Scientist: The target is the Gnk2-homologous domain of cysteine-rich receptor-like protein kinase 8 from Arabidopsis thaliana: FYLNHDCPNRTTYSSNSTYSTNLKTLLSSFASRNASYSTGFQNIRAGQTPDRVTGLFLCRGDLSPEVCSNCVAFSVNESLTRCPNQREAVFYYEECILRYSHKNF

The starting antibody Fv, numbered sequentially along each chain, is: VH: EVQLVESGGGLVQPGGSLRLSCAASGFTYNGLYAHWVRQAPGKGLEWLGEIFMILGTTDYADSVKGRFTISADTSKNTAYLQMNSLRAEDTAVYYCAREVFEGPLRVQQYWGQGTLVTVSS VL: DIQMTQSPSSLSASVGDRVTITCRASQDIYRVEAWYQQKPGKAPKLLIYSASTLDSGVPSRFSGSGSGTDFTLTISSLQPEDFATYYCQQNLYYPQTFGQGTKVEIK

Modelled complex:
């Protein structure tokens, strides 16, 4: 269930940039079914400064891996659809949180 | 409403190649996953692989890994199955299935009617 | 790979009978299990997802149950249109896998 999101329009990237590649790499690792969702949490980085992306997902602790996986995959799709070319996004659902940024966190 | 338009089946010689398409005919929401599933004559269902449409990331069954490639064109809401080095045992009806999330918890599933691929000399 | 083993491979039953088909996963798949109906010459049709949730438009005589490794599809009162092959599926781990199928024949 959608709660909120934030993606500032003033920090963008080009579709063929190194940042774009790093973000795709990071989000792919979150959405991979062969990646274990058993912990319900990841905070990782992709790439190097100045093109580093930091990302996080957090699932509610009472959720099955299936629900966590679905929420994360859905959040990835929504962030790229609703916040195209934004360096930063945070999406809040009752079930999970997805966040990424060029800033460390 | 999403509706699937499946195409590309036919007769091909062993060692040949063929490309199947699975297009959503209505453009109201991109599907999150597309799957390819086949069924040899008189046999059960075999999952071949999938693609996460917005990222283009794929996974494959071992039986086709290295020979088949799944791709997508998100601007056309279409997934493809490129089949190379075809063998007689690849003869089957090939189905496309699409998963569409209505939210973080709910999934709707659509199937094409299948297309016959025959690999024969 | 996760094996999905259905039982029985085939059955014959009369209209009105209660029919039960079982599916066993080779490891824990939680509730990430689905049931499909397939009639000759047609695409598979999703009946049940998440082990027990009926897909839209599926008659209430169909029900699913189970979690972990053991799953069941039940048809409470078999109808002539239920003559088909039924498949279970897991979609939690790659590669996704189907059971071998159960053919339901009307006596």
């Amino acid at each position: 269930f959608y709660l909120n999101h934030d993606c500032p329009n003033r920090t963008t990237y080009s579709s063929n940039s190194t940042y774009s590649t790093n973000l795709k790499t990071l989000l792919s690792s979150f959405a991979s079914r062969n990646a274990s969702y058993s912990t319900g949490f990841q905070n990782i980085r992709a790439g190097q400064t100045p093109d580093r992306v930091t990302g996080l997902f957090l699932c509610r602790g009472d959720l099955s891996p299936e629900v966590c996986s679905n929420c994360v995959a859905f959040s990835v799709n929504e962030s790229l659809t609703r916040c195209p070319n934004q360096r930063e996004a945070v999406f809040y659902y009752e079930e999970c949180i997805l966040r990424y940024s060029h800033k460390n966190f | 409403e999403v509706q699937l338009v499946e195409s590309g089946g036919g007769l091909v010689q062993p060692g040949g190649s063929l490309r199947l398409s699975c297009a959503a005919s209505g453009f109201t929401y991109n599907g999150l996953y597309a799957h390819w599933v086949r069924q040899a004559p008189g046999k059960g269902l075999e999952w071949l692989g999938e693609i996460f449409m917005i990222l283009g990331t794929t996974d494959y069954a071992d039986s086709v890994k290295g020979r088949f490639t799944i791709s997508a064109d998100t601007s056309k809401n279409t997934a493809y199955l490129q089949m190379n080095s075809l063998r007689a045992e690849d003869t089957a009806v090939y189905y496309c299935a699409r998963e569409v999330f209505e939210g973080p918890l709910r999934v709707q599933q659509y199937w094409g009617q299948g297309t016959l691929v025959t690999v024969s000399s | 790979d996760i094996q999905m083993t259905q039982s029985p491979s085939s059955l014959s039953a009369s209209v009105g009978d209660r029919v039960t088909i079982t599916c066993r996963a080779s490891q824990d798949i939680y509730r990430v299990e689905a049931w499909y109906q397939q009639k000759p010459g047609k695409a598979p049709k999703l009946l049940i997802y998440s082990a027990s949730t009926l897909d839209s438009g599926v008659p209430s005589r169909f029900s699913g149950s189970g979690s972990g490794t053991d799953f069941t599809l039940t048809i409470s009162s078999l109808q002539p249109e239920d003559f088909a092959t039924y498949y279970c599926q897991q979609n939690l781990y790659y590669p996704q896998t189907f059971g071998q199928g159960t053919k339901v024949e009307i006596k």

Colleague: All structures and binding changes here are computed predictions, with no measurement to confirm them.

Scientist: What does VH I54V+L55F do in CDR-H2?

Colleague: Predicted affinity falls sharply. VH I54 originally rests against the target's N77 and L80, and VH L55 against L27, S28 and L80. The variant has no reliable pose. Shrinking one side chain while enlarging its neighbor may spoil the fit to these helices, though neither mutation can be blamed separately.

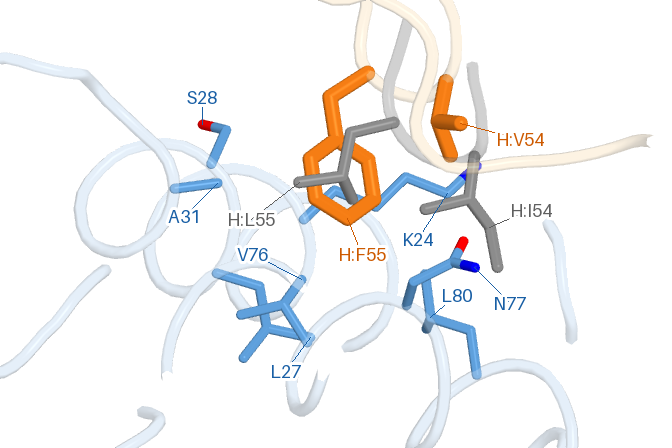
VH I54V+L55F near target L27, S28, N77 and L80, with old side chains gray, new ones orange and target residues blue. Throughout, dashed lines are the polar contacts of just the one model drawn; the text follows the consensus of the predictions, so the two can differ.

Scientist: And VH F52S+D59S, in the same loop?

Colleague: The modelled interaction gets much weaker, and its geometry becomes uncertain. VH F52 covers the target's A31 and V76, whereas VH D59 makes no lasting contact. Losing the ring over that nonpolar patch is the likelier cause, but the mutations come together.

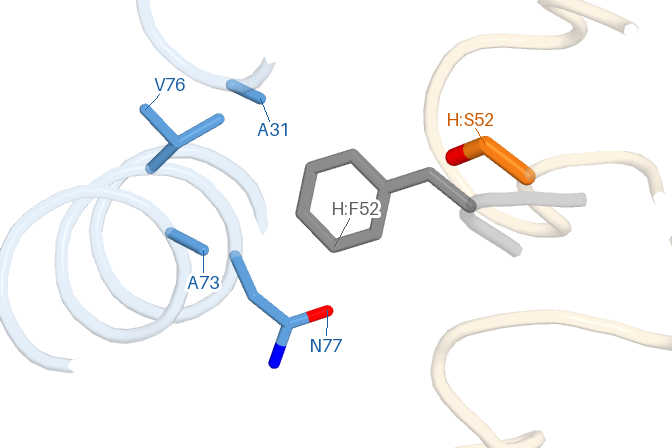
VH F52S beside target A31, A73, V76 and N77.

Scientist: What about VH P104V in CDR-H3?

Colleague: It is predicted to impair binding severely. The proline sits against the target's C71, F74 and Y93, with a backbone hydrogen bond to C71. Valine yields no dependable pose. It is also nonpolar, so shape probably matters here, and branching next to the backbone may fit poorly.

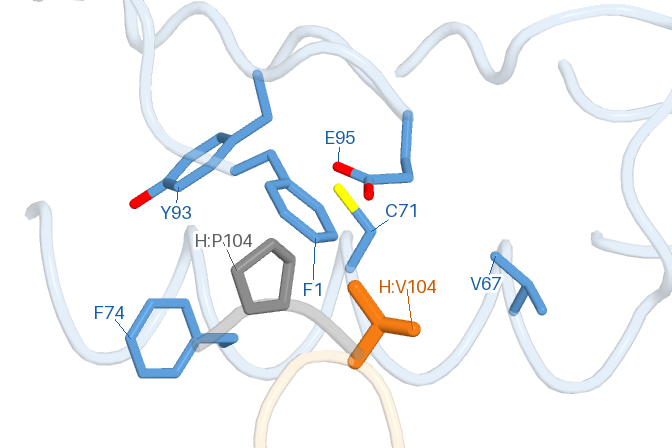
VH P104V among target C71, F74, Y93 and E95.

Scientist: How does VH T57A fare?

Colleague: Predicted affinity rises greatly, making this the working design. Both threonine and alanine only graze the target's S28. Elsewhere, VH Y29 gains contact with target T81 and VH L32 with A73, while VH L105 leaves V67. The smaller residue may let CDR-H2 settle differently, but its own contacts don't explain the gain.

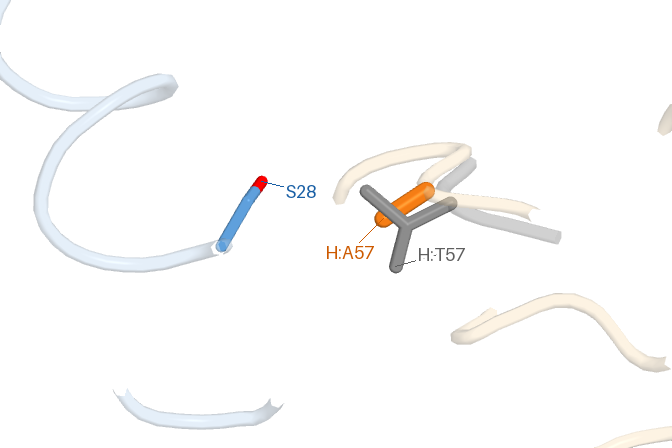
VH T57A next to target S28.

Scientist: What happens with VH L32I in CDR-H1?

Colleague: The modelled interaction gets stronger, and the mutation is kept. Leucine touches the target's A73, F74 and N77, and isoleucine retains the latter two. VH F52 now reaches N77, and VH L55 trades S28 for V76. The altered shape may seat these neighbors better along the helix.

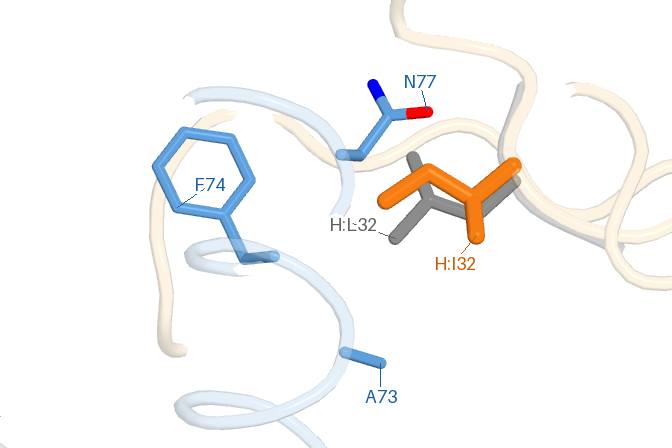
VH L32I facing target A73, F74 and N77.

Scientist: And VH F52K?

Colleague: Predicted affinity decreases steeply. The phenylalanine lies across the target's A31, A73, V76 and N77, and with lysine the complex has no trustworthy arrangement. A flexible, charged chain is probably a poor substitute for a ring on this largely nonpolar surface.

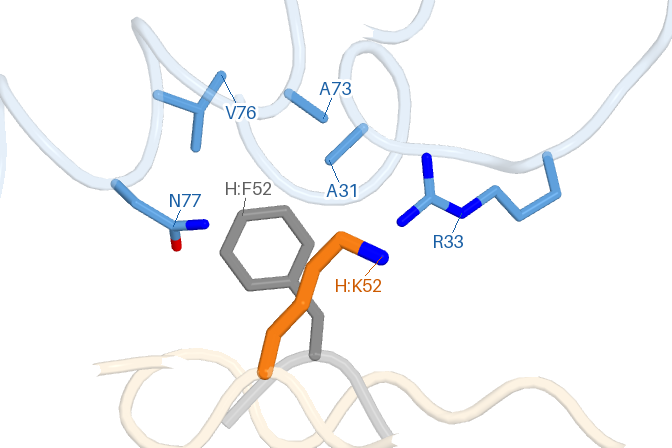
VH F52K with target A31, R33, A73, V76 and N77.

Scientist: What comes of VH Y29S + VL L92I?

Colleague: The pair is predicted to impair binding greatly. Serine preserves VH Y29's backbone hydrogen bond to target N77 but loses its packing against T81. In CDR-L3, the leucine only brushes the target's R33 and P65, while isoleucine meets its Y37. Either the missing ring or the shifted VL contact could be responsible.

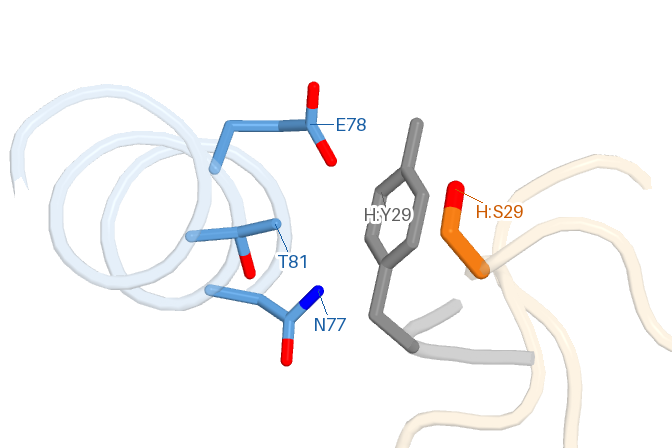
VH Y29S near target N77, E78 and T81.

Scientist: How about VH F101L in CDR-H3?

Colleague: Predicted affinity falls. Leucine touches the target's N70 and F74 just as phenylalanine does. However, VH Y29 loses N77 and T81, and VH F52 loses N77, despite new contacts elsewhere. The larger ring may help hold the other loops in place.

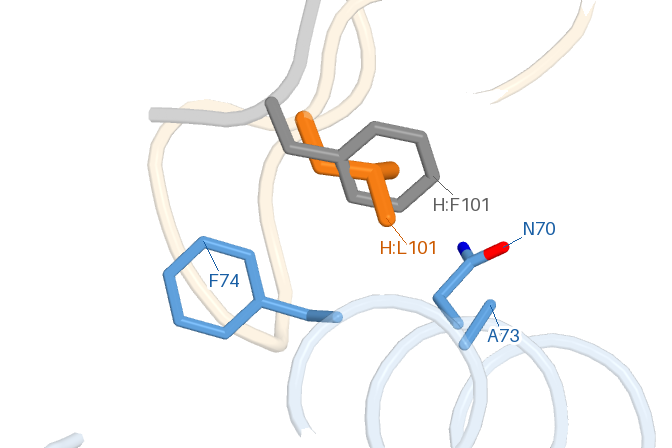
VH F101L beside target N70, A73 and F74.

Scientist: What does VH P104L do?

Colleague: The modelled interaction gets weaker. Leucine keeps the target's C71 and F74, exchanges Y93 for F1 and E95, and makes a backbone hydrogen bond to N70. Some neighboring packing disappears, and VH R106 approaches the like-charged target R33. Leucine seems to fit at the cost of disturbing its surroundings.

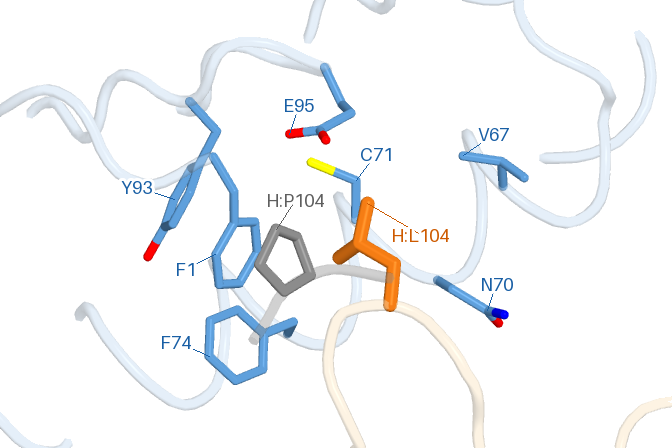
VH P104L among target F1, N70, C71, F74, Y93 and E95.

Scientist: And VH P104D?

Colleague: Predicted affinity decreases drastically, with no credible pose left. Aspartate would put a negative charge where proline meets the target's C71, F74 and Y93, close to its acidic E95. Shielding that charge from water is probably costly.

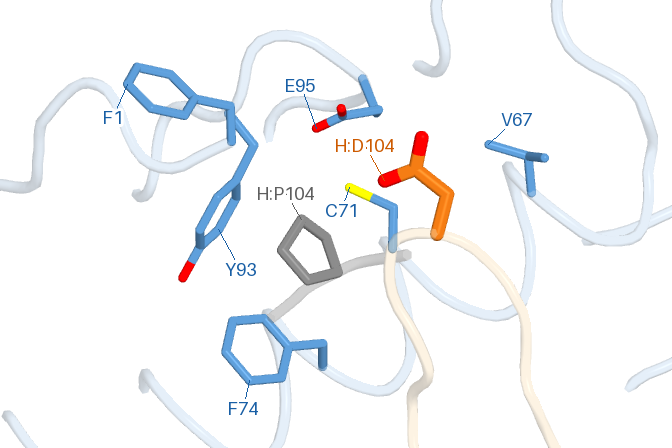
VH P104D laid onto the earlier design's pose, near target C71, F74, Y93 and E95.

Scientist: What is the result of VH G56E + VL Y94T?

Colleague: Predicted affinity increases, and both mutations join the working design. The CDR-H2 glycine has no stable contact, while glutamate just reaches the target's K24. VL T94 lies against target R33 as the tyrosine does, and VH F101 picks up A73. Attraction between glutamate and lysine may help, but this step cannot separate the two mutations.

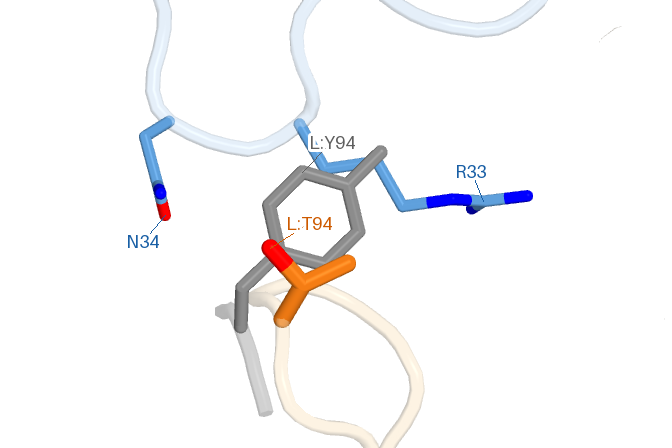
VL Y94T beside target R33 and N34.

Scientist: How does VL Y30S behave in CDR-L1?

Colleague: It is predicted to impair binding. Tyrosine leans on the target's P65, which serine hardly reaches. VH Y29 also lets go of N77 and T81, and VH F101 of A73. Aromatic rings pack well against proline, so this one may steady the whole interface.

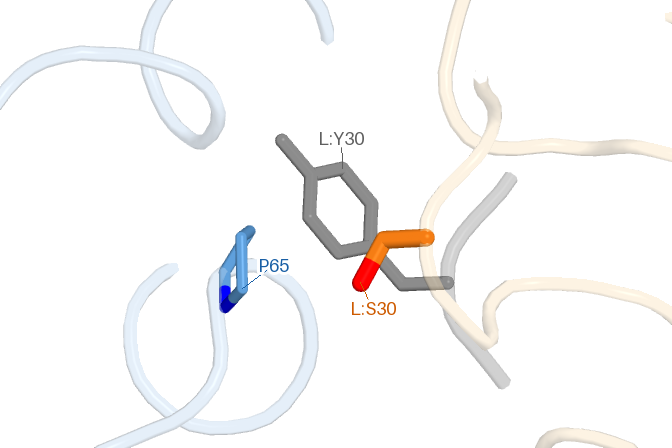
VL Y30S next to target P65.

Scientist: What about VH L55K+F101R?

Colleague: The modelled interaction gets far weaker, and no pose stands out. VH L55 nestles among the target's K24, L27, V76 and L80, while VH F101 covers N70, A73 and F74. Both mutations bring positive charge to mostly nonpolar patches, one beside target K24, so either could be the cause.

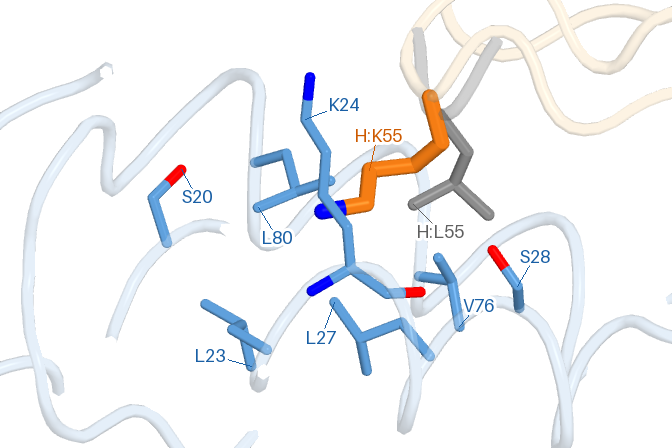
VH L55K laid onto the earlier design's pose, near target K24, L27, V76 and L80.

Scientist: And VH P104F?

Colleague: Predicted affinity is essentially unchanged, so proline stays. Phenylalanine keeps the target's C71, F74 and Y93 and adds E95. VH R106 gains a hydrogen bond to target S69 but nears R33, while VH Y29 and VH I32 lose contacts. The site appears to accept either ring, with gains and losses perhaps cancelling.

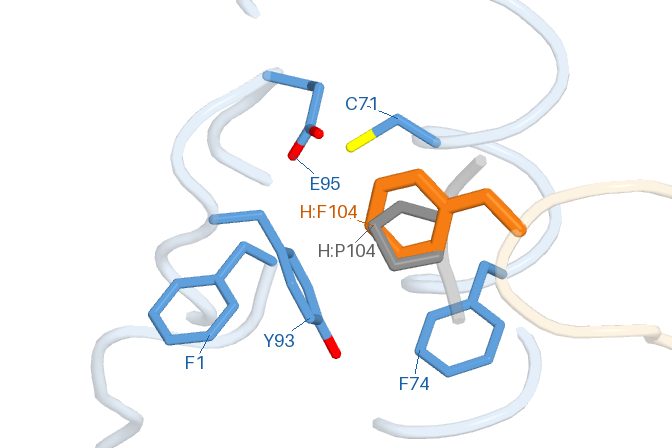
VH P104F among target C71, F74, Y93 and E95.

Scientist: What happens with VH I32T + VL Y93K?

Colleague: Predicted affinity falls. Threonine gives up isoleucine's contacts with the target's F74 and N77, and VL position 93 only skims R33 and N34 with either residue. VH Y29 and VH Y33 lose contacts too, although others form. Lost nonpolar packing is a plausible cause, but a lysine near target R33 could contribute.

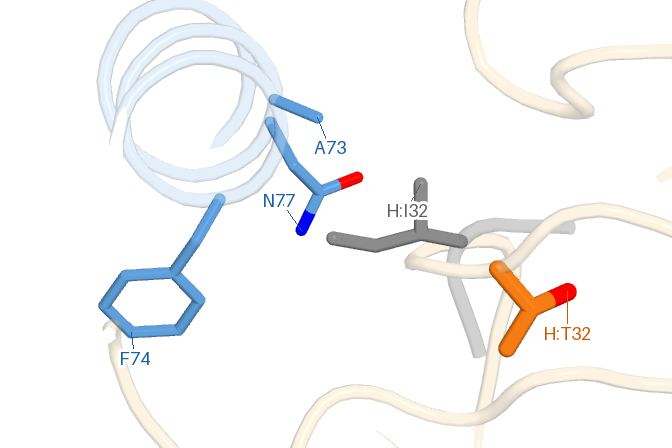
VH I32T facing target A73, F74 and N77.

Scientist: Which design comes out best overall?

Colleague: The one carrying VH L32I+G56E+T57A and VL Y94T, with a confidently modelled interface and much higher predicted affinity than the start: VH: EVQLVESGGGLVQPGGSLRLSCAASGFTYNGIYAHWVRQAPGKGLEWLGEIFMILEATDYADSVKGRFTISADTSKNTAYLQMNSLRAEDTAVYYCAREVFEGPLRVQQYWGQGTLVTVSS VL: DIQMTQSPSSLSASVGDRVTITCRASQDIYRVEAWYQQKPGKAPKLLIYSASTLDSGVPSRFSGSGSGTDFTLTISSLQPEDFATYYCQQNLYTPQTFGQGTKVEIK

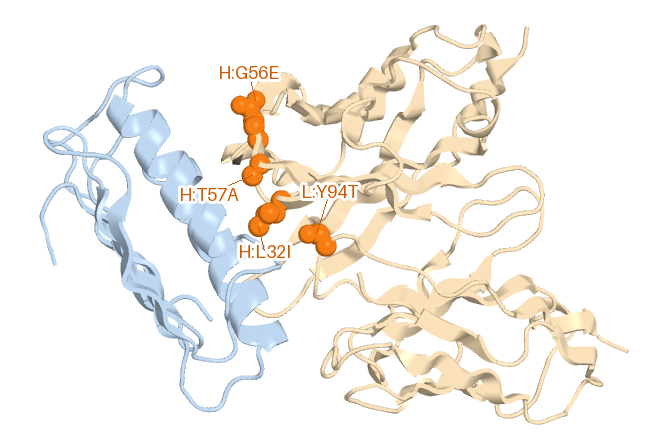
The final complex, with the target pale blue, the binder pale orange and side chains that differ from the start as orange spheres.

Scientist: So what does this target want from a binder?

Colleague: The predictions favor well-shaped nonpolar side chains along its helices. That means aromatic rings at VH 52 and VH 101, isoleucine at VH 32, and the aliphatic VH I54 and VH L55 around target L80. VH 104 does best with proline or phenylalanine against target C71, F74 and Y93. At the edges, VL Y30 covers target P65 and VH Y29 covers T81. Alanine is favored over threonine at VH 57, as is the combination of VH E56 and VL T94.

The modelled polar anchors are salt bridges from VH E50 and VH E99 to target R33, and a hydrogen bond from VL S50 to target E66, though no step mutates them. The predictions argue against putting charges on the nonpolar patches, cutting contacting rings down to serine, or placing valine or leucine at VH 104.